# Designing an antibody Fv against a bacterial HicB-like antitoxin

Target, a HicB-like antitoxin domain-containing protein: MKTTNYIAFLYKDEDSDAYNIVIPDIEGAFSYGDNFEHAVEMAKELLEISIDDPNNLPIAHQLKYFTSQKLEELDIPKDSIPQIIEYKQKAKKRITVNLHISALNAIDEYMGKNGLKNRSAFLEDSALLRLSSN

Starting Fv: VH: EVQLVESGGGLVQPGRSLRLSCAASGFTFGDYYMHWVRQAPGKGLEWVSGITPGSSLTDYADSVKGRFTISRDNAKNSLYLQMNSLRAEDTALYYCAKDDGSGVSLYFYMAYWGQGTLVTVSS VL: DIQMTQSPSSLSASVGDRVTITCRASQSSGGQLNWFQHKPGKAPKLLIYGASNLQSGVPSRFSGSGSGTDFTLTISSLQPEDFATYYCQQLNYNRRWTFGQGTKLEIK

This is the structural model for those sequences.
């Protein structure tokens, strides 16, 4: 099992309890959390979905690379809170699919009855179950 | 199908207020980032404001910050823009737009747009 | 604020031509870039997201490329229905959404 550590920088929104999330070693990787604890969890999920090819990882710099000057160049606030986020081989990729409306309604009804909130996770789990049965 | 229908535009004098609404249907409204974008006559598109699914973050273009307030009512599938202290330069067609981004998404993009509601600010 | 500059501001081209429109950001802030088509009397239509991803239902003659501060929209073989104004849009990690000034494409 291979692991690689990335640095996420979290900084509080000026007008709310929300936190911004940036993973500077991955282009376009930014998000937010509703509070600090939620932002830490969202940073982990952001990393998982940001990597397209787990065999060709972006270069991961160590914390000391991100000096005050480097953060200024990246337009990341100097008081940002660094978080070390481990990449594991369970990365996610966003895809777009078309489903019949009747199927979507049945999925949503089933998920509602069973307290499930994440449609993507439900679809993936269902597909993996079918694949493992053969 | 995603549908976004803006309303509340009209003719208003400078310094007055106006409230725009956007009625959304065809998707789980509370899951998605939402935006207001405007286009002044003869000009290009200008992003005005955005709001997260849970309203934890609201963002504004510098030209409207302090005067405009974005809000949403997820129970009513509705997005709002409260426009105070209106100026002539706020004259534009105002679009409601749905982002395909939700909680954690790699990409954020305004995938679906309404047809817009016209605001004219004139003496 | 990041400024987005499109080139050219307008152009005329014939059906079948390859058309290239460029977009330059004043600085790279880890942003994402999107492309929109806007026809008179219609809502803007998303073409490309994340610099190079083709939106569902958009013809494959449209493609996007670029990174950092320099991005390109290409129409490989111009069709009569491609008359429109094209906008790039950047989202930076400070949640600032900035459109370019637009490129008006006229078909001869």
């Amino acid at each position: 099992m291979k692991t690689t550590n990335y640095i996420a920088f979290l900084y509080k929104d000026e007008d709310s309890d929300a936190y911004n999330i940036v993973i500077p070693d991955i282009e376009g990787a930014f998000s937010y959390g509703d509070n600090f604890e939620h932002a830490v969890e969202m940073a982990k999920e952001l990393l998982e979905i940001s990597i397209d090819d787990p065999n060709n990882l972006p270069i991961a710099h160590q914390l000391k690379y991100f000096t005050s000057q480097k953060l200024e160049e990246l337009d990341i606030p100097k008081d940002s809170i660094p978080q070390i986020i481990e990449y594991k081989q369970k990365a996610k990729k966003r895809i777009t699919v078309n489903l019949h409306i009747s199927a979507l309604n049945a999925i949503d009804e089933y998920m509602g009855k069973n307290g499930l909130k994440n449609r993507s996770a439900f679809l993936e789990d269902s597909a993996l179950l079918r694949l493992s049965s053969n | 199908e995603v549908q976004l229908v803006e309303s509340g535009g009209g003719l208003v004098q400078p310094g007055r207020s106006l409230r725009l609404s956007c009625a959304a249907s065809g998707f789980t409204f509370g899951d998605y980032y939402m935006h207001w974008v405007r286009q002044a006559p003869g000009k290009g598109l200008e992003w005005v404001s955005g709001i997260t699914p849970g309203s934890s973050l609201t963002d504004y273009a510098d030209s409207v910050k302090g005067r405009f307030t974005i809000s949403r009512d997820n129970a009513k599938n509705s997005l709002y823009l409260q426009m105070n202290s209106l100026r002539a330069e706020d004259t534009a067609l105002y679009y409601c737009a749905k982002d395909d981004g939700s909680g954690v998404s790699l990409y954020f993009y305004m995938a679906y747009w309404g047809q817009g509601t016209l605001v004219t600010v004139s003496s | 604020d990041i400024q987005m500059t499109q080139s050219p501001s307008s152009l005329s081209a014939s059906v079948g031509d390859r058309v290239t429109i460029t977009c330059r950001a004043s600085q790279s802030s880890g942003g994402q870039l999107n492309w929109f088509q806007h026809k008179p009397g219609k809502a803007p239509k998303l073409l490309i997201y994340g610099a190079s991803n083709l939106q569902s239902g958009v013809p494959s003659r449209f493609s996007g490329s670029g990174s950092g501060t320099d991005f390109t929209l290409t129409i490989s073989s111009l069709q009569p229905e491609d008359f429109a104004t094209y906008y790039c849009q950047q989202l930076n990690y400070n949640r600032r959404w900035t459109f370019g000034q637009g490129t008006k494409l006229e078909i001869k």

The site on the target comprised strand residues Y11, N20, V22 and F30 to Y32, helical residues from M42 to S50, and loops bearing D13, D15, G28, D34 and D75. At the start, the heavy chain covered target Y32 and the helix, while the light chain gathered around target F30.

Antibody residues are labelled heavy or light and numbered sequentially along each chain. Each design was compared with the template, the best design up to that point. All structures and effects here come from a prediction model, and real binding may differ.

## CDR-H2, CDR-L3 and the target strands

Heavy P53Y ranked lower than the starting template. The proline had only grazed target Y32, and with tyrosine the model could not place the antibody reliably. A large ring may not have fitted, or the loop may have needed proline's rigidity.

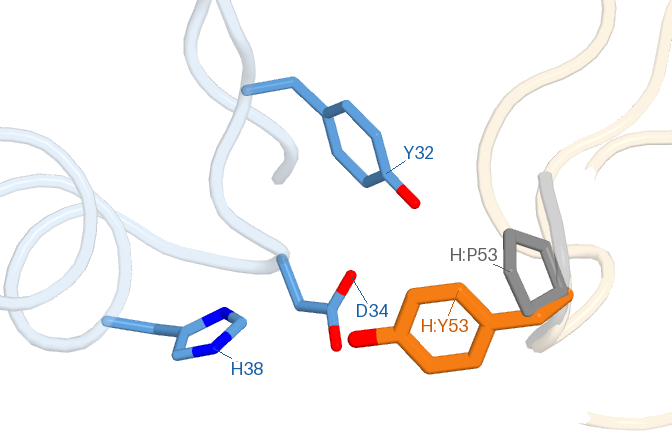
Heavy P53Y, overlaid on the template's pose near target Y32, D34 and H38, with the old side chain gray, the new one orange and the target blue. Dashes in these pictures mark polar contacts in a single prediction; the text counts only contacts that most of the models share.

Light N92S was predicted to be tolerated, and the template stayed. Both small polar residues just brushed target F30. Nearby, light Y93 traded hydrogen bonds to the target L74 and D75 backbone for one to Y11, and light R95 lost its salt bridge to target D13.

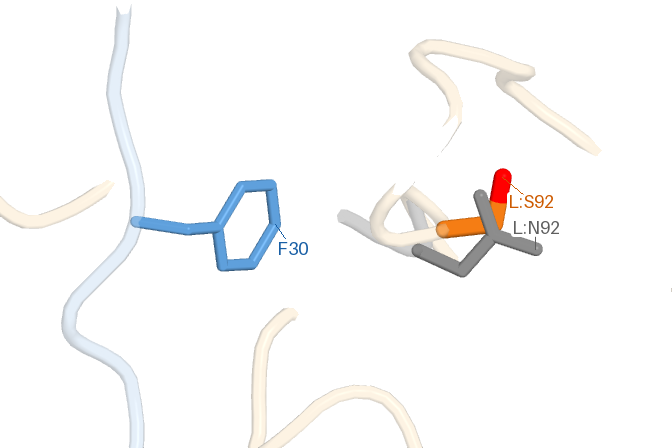
Light N92S beside target F30.

The pair heavy S56F/S102R was predicted to be damaging. Heavy S56 had hydrogen-bonded to target S16 and D34, whereas heavy S102 had no stable contact. Phenylalanine lacks the hydroxyl that suits an aspartate, but the resulting pose was uncertain and either replacement could have been responsible.

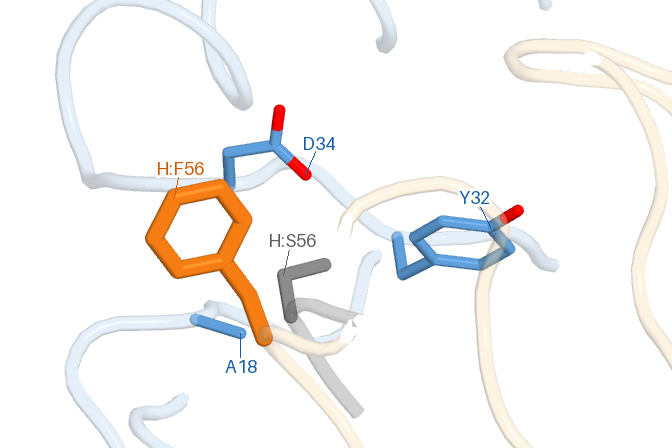
Heavy S56F with target A18, Y32 and D34.

Heavy T52P with light L91F also ranked lower. The original residues had rested against target Y32 and F30, respectively, and the new pair gave no dependable pose. Proline may have distorted CDR-H2, or phenylalanine may have crowded target F30.

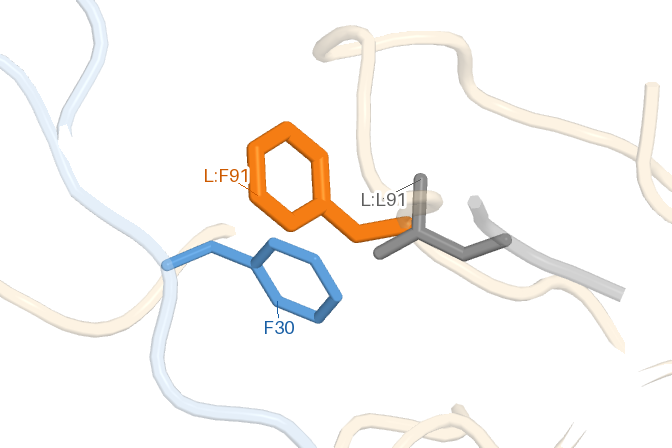
Light L91F next to target F30.

## The light chain and the loop around target D75

Light G30R/Y93R was predicted to be advantageous and became the template. Light R30 kept glycine's backbone hydrogen bond to target G28, and added packing on V22 and a hydrogen bond to the L74 backbone. Light Y93 had lain against target V22, F30 and D75. Its successor R93 kept the bond to the D75 backbone, formed a salt bridge with that aspartate, and reached target P77 and Y11.

Arginine's long, positive side chain plausibly suited this acidic surface, although the credit belonged to the pair. The gain came despite heavy S56 and L57 giving up some contacts.

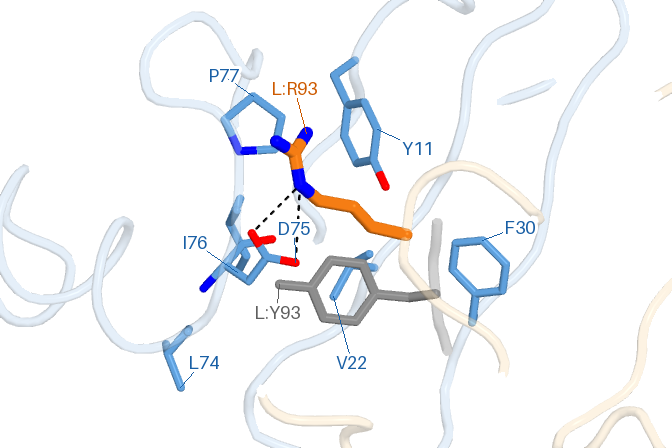
Light Y93R among target Y11, V22, F30 and L74 to P77.

## The heavy loops and the central face

With heavy P53L/L106I, the design ranked far lower. In the template, heavy P53 lightly touched target Y32 and heavy L106 lay against G28 and A29. The variant had no trustworthy pose. Losing the proline may again have mattered, though isoleucine's branching near the backbone could also have interfered.

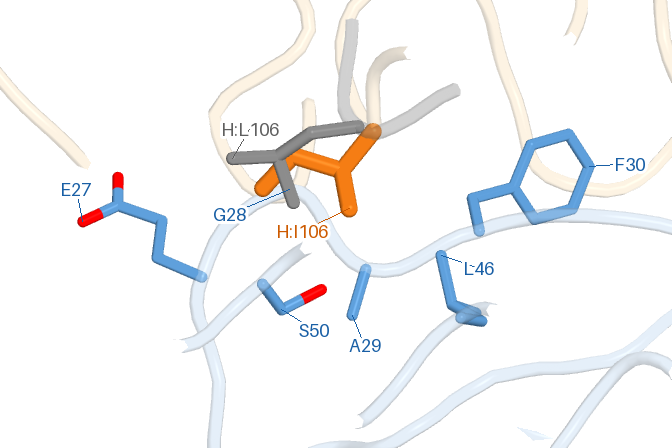
Heavy L106I, overlaid on the template's pose near target E27 to F30, L46 and S50.

Heavy G103Y was predicted to be damaging. Glycine had scarcely met target S31 and Y32, while tyrosine made a backbone hydrogen bond to S31 and packed against Y32 and H38. These added contacts did not explain the lower rank.

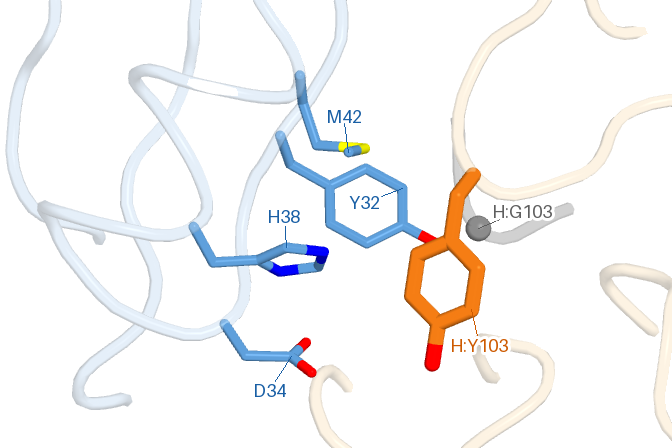
Heavy G103Y with target Y32, D34, H38 and M42.

## Charged contacts and the target helix

Light R93D ranked far below the template. It removed the arginine paired with target D75, and no reliable pose remained. A short, negative side chain would be expected to repel that aspartate and fall short of target P77.

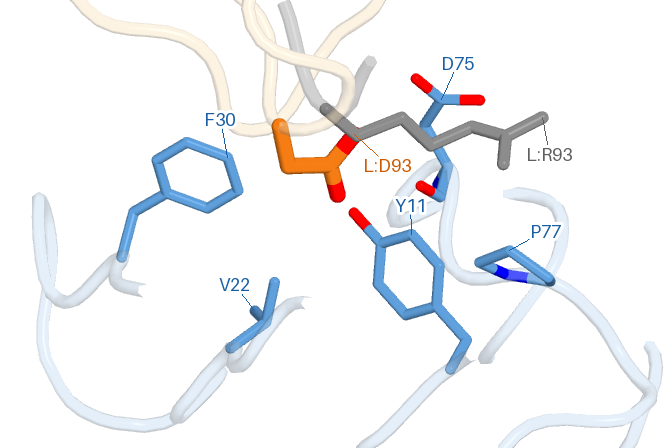
Light R93D, overlaid on the template's pose near target Y11, V22, F30, D75 and P77.

Heavy V104Y was predicted to be severely damaging. Valine had nestled against target M42, E45, L46 and I49, and with tyrosine the docking became uncertain. This largely nonpolar patch of helix probably had room only for a compact side chain.

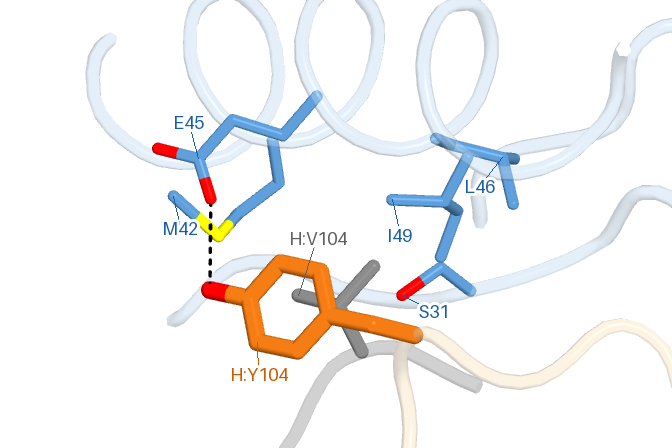
Heavy V104Y against target S31, M42, E45, L46 and I49.

Heavy L57R with light R30W ranked level with the template and was not carried forward. Heavy position 57 exchanged packing on target A18 and Y32 for a salt bridge to D13 and a hydrogen bond to N20. Light W30 retained the V22 contact and the G28 backbone bond, and touched target E27, but lost the bond to L74. Gains and losses may have cancelled.

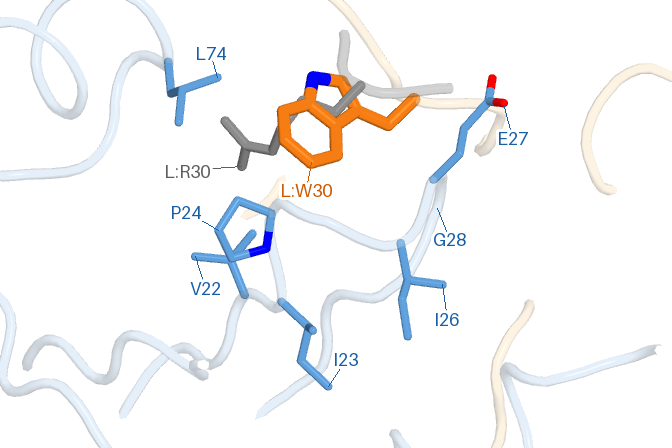
Light R30W near target V22, E27, G28 and L74.

A lower rank followed light R95Q. Arginine had formed a salt bridge with target D13, hydrogen-bonded to N20 and leaned on F30. The glutamine variant could not be placed with confidence, suggesting that a shorter, neutral side chain could not fill all these roles.

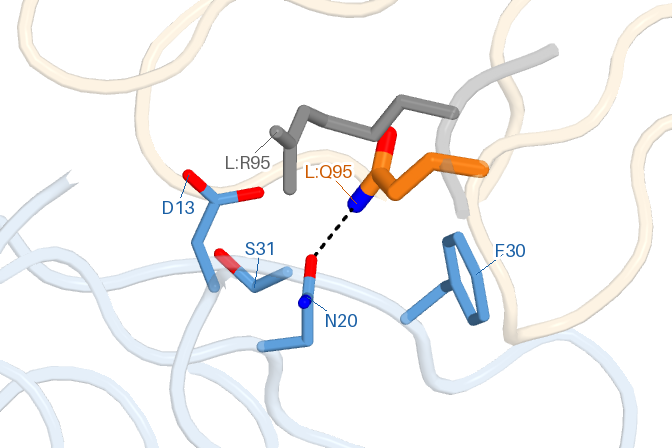
Light R95Q with target D13, N20, F30 and S31.

## CDR-H3 along target G28 to Y32

Heavy G103N/Y107H was predicted to be tolerated, leaving the template unchanged. Asparagine turned glycine's marginal contacts into hydrogen bonds with target S31 and Y32, while histidine lost tyrosine's faint touch on target E27 and G28. Heavy position 103 may have accommodated a modest side chain more easily than a ring, though the second replacement clouded the comparison.

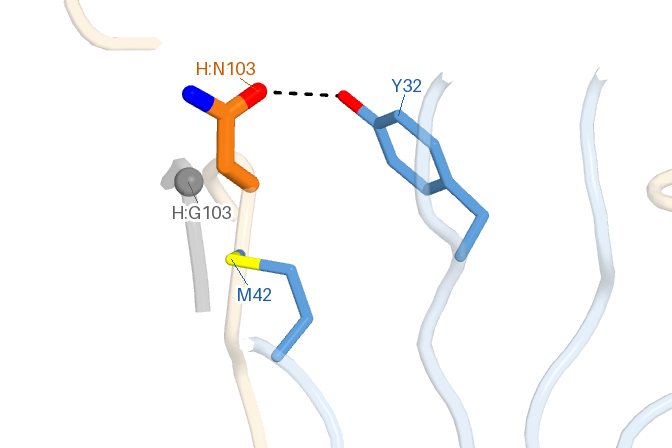
Heavy G103N near target Y32 and M42, with the template overlaid on the new pose.

Heavy L106S ranked higher and became the template. Leucine's packing on target G28 and A29 gave way to a hydrogen bond with the G28 backbone. Heavy F108 now lay against target F30 and Y32, and light R93 packed on Y11, although heavy V104 left L46. A small polar residue may have suited the exposed backbone and let the loop settle closer.

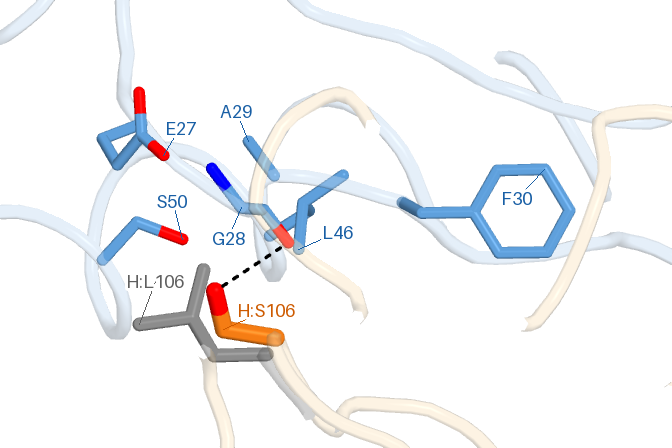
Heavy L106S near target E27 to F30, L46 and S50, with the template overlaid on the new pose.

Heavy S105G was predicted to be advantageous and was kept. Serine had no stable contact, and glycine only skimmed target F30, S31, L46 and I49. Around it, however, the backbones of heavy G103 and V104 gained hydrogen bonds to target Y32 and S31, respectively, and heavy Y33 packed on Y32. Glycine's flexibility probably helped CDR-H3 line up with the strand.

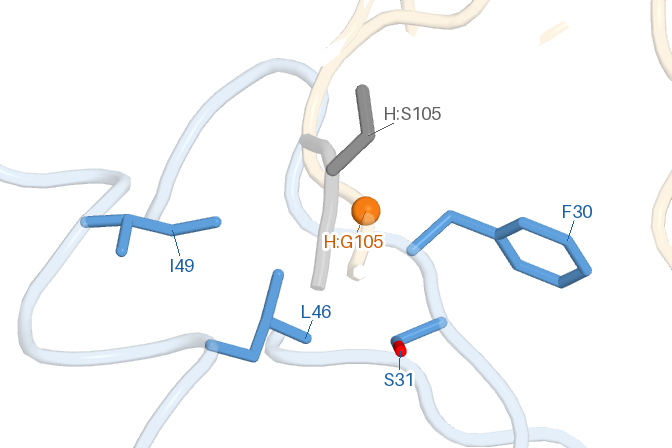
Heavy S105G beside target F30, S31, L46 and I49.

## What the target wants from a binder

The best design carried heavy S105G/L106S and light G30R/Y93R. It ranked far higher than the start, with a confidently predicted interface.

Final Fv: VH: EVQLVESGGGLVQPGRSLRLSCAASGFTFGDYYMHWVRQAPGKGLEWVSGITPGSSLTDYADSVKGRFTISRDNAKNSLYLQMNSLRAEDTALYYCAKDDGSGVGSYFYMAYWGQGTLVTVSS VL: DIQMTQSPSSLSASVGDRVTITCRASQSSRGQLNWFQHKPGKAPKLLIYGASNLQSGVPSRFSGSGSGTDFTLTISSLQPEDFATYYCQQLNRNRRWTFGQGTKLEIK

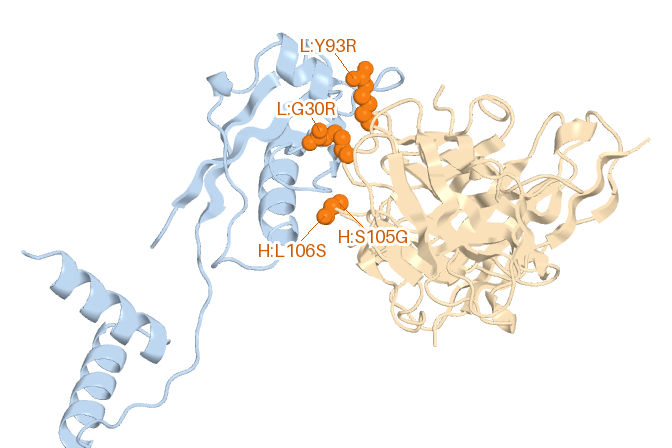
The final complex, with the target pale blue, the antibody pale orange and the side chains that differ from the start as orange spheres.

The predictions favored long, positive side chains facing the target's aspartates, particularly light R93 at D75 and light R95 at D13. Light position 30 bonded to target G28 through its backbone, and arginine there also reached V22 and L74. The target's F30 and Y32 rings were covered by light L91 and heavy Y33, T52, L57 and F108.

In CDR-H3, the predictions favored small residues: glycine at heavy 103 and 105, compact valine at 104 against the helix, and serine at 106. They argued against tyrosine at heavy 53, 103 or 104, a negative charge at light 93, and loss of the arginine at light 95. Extra contacts alone did not ensure a higher rank.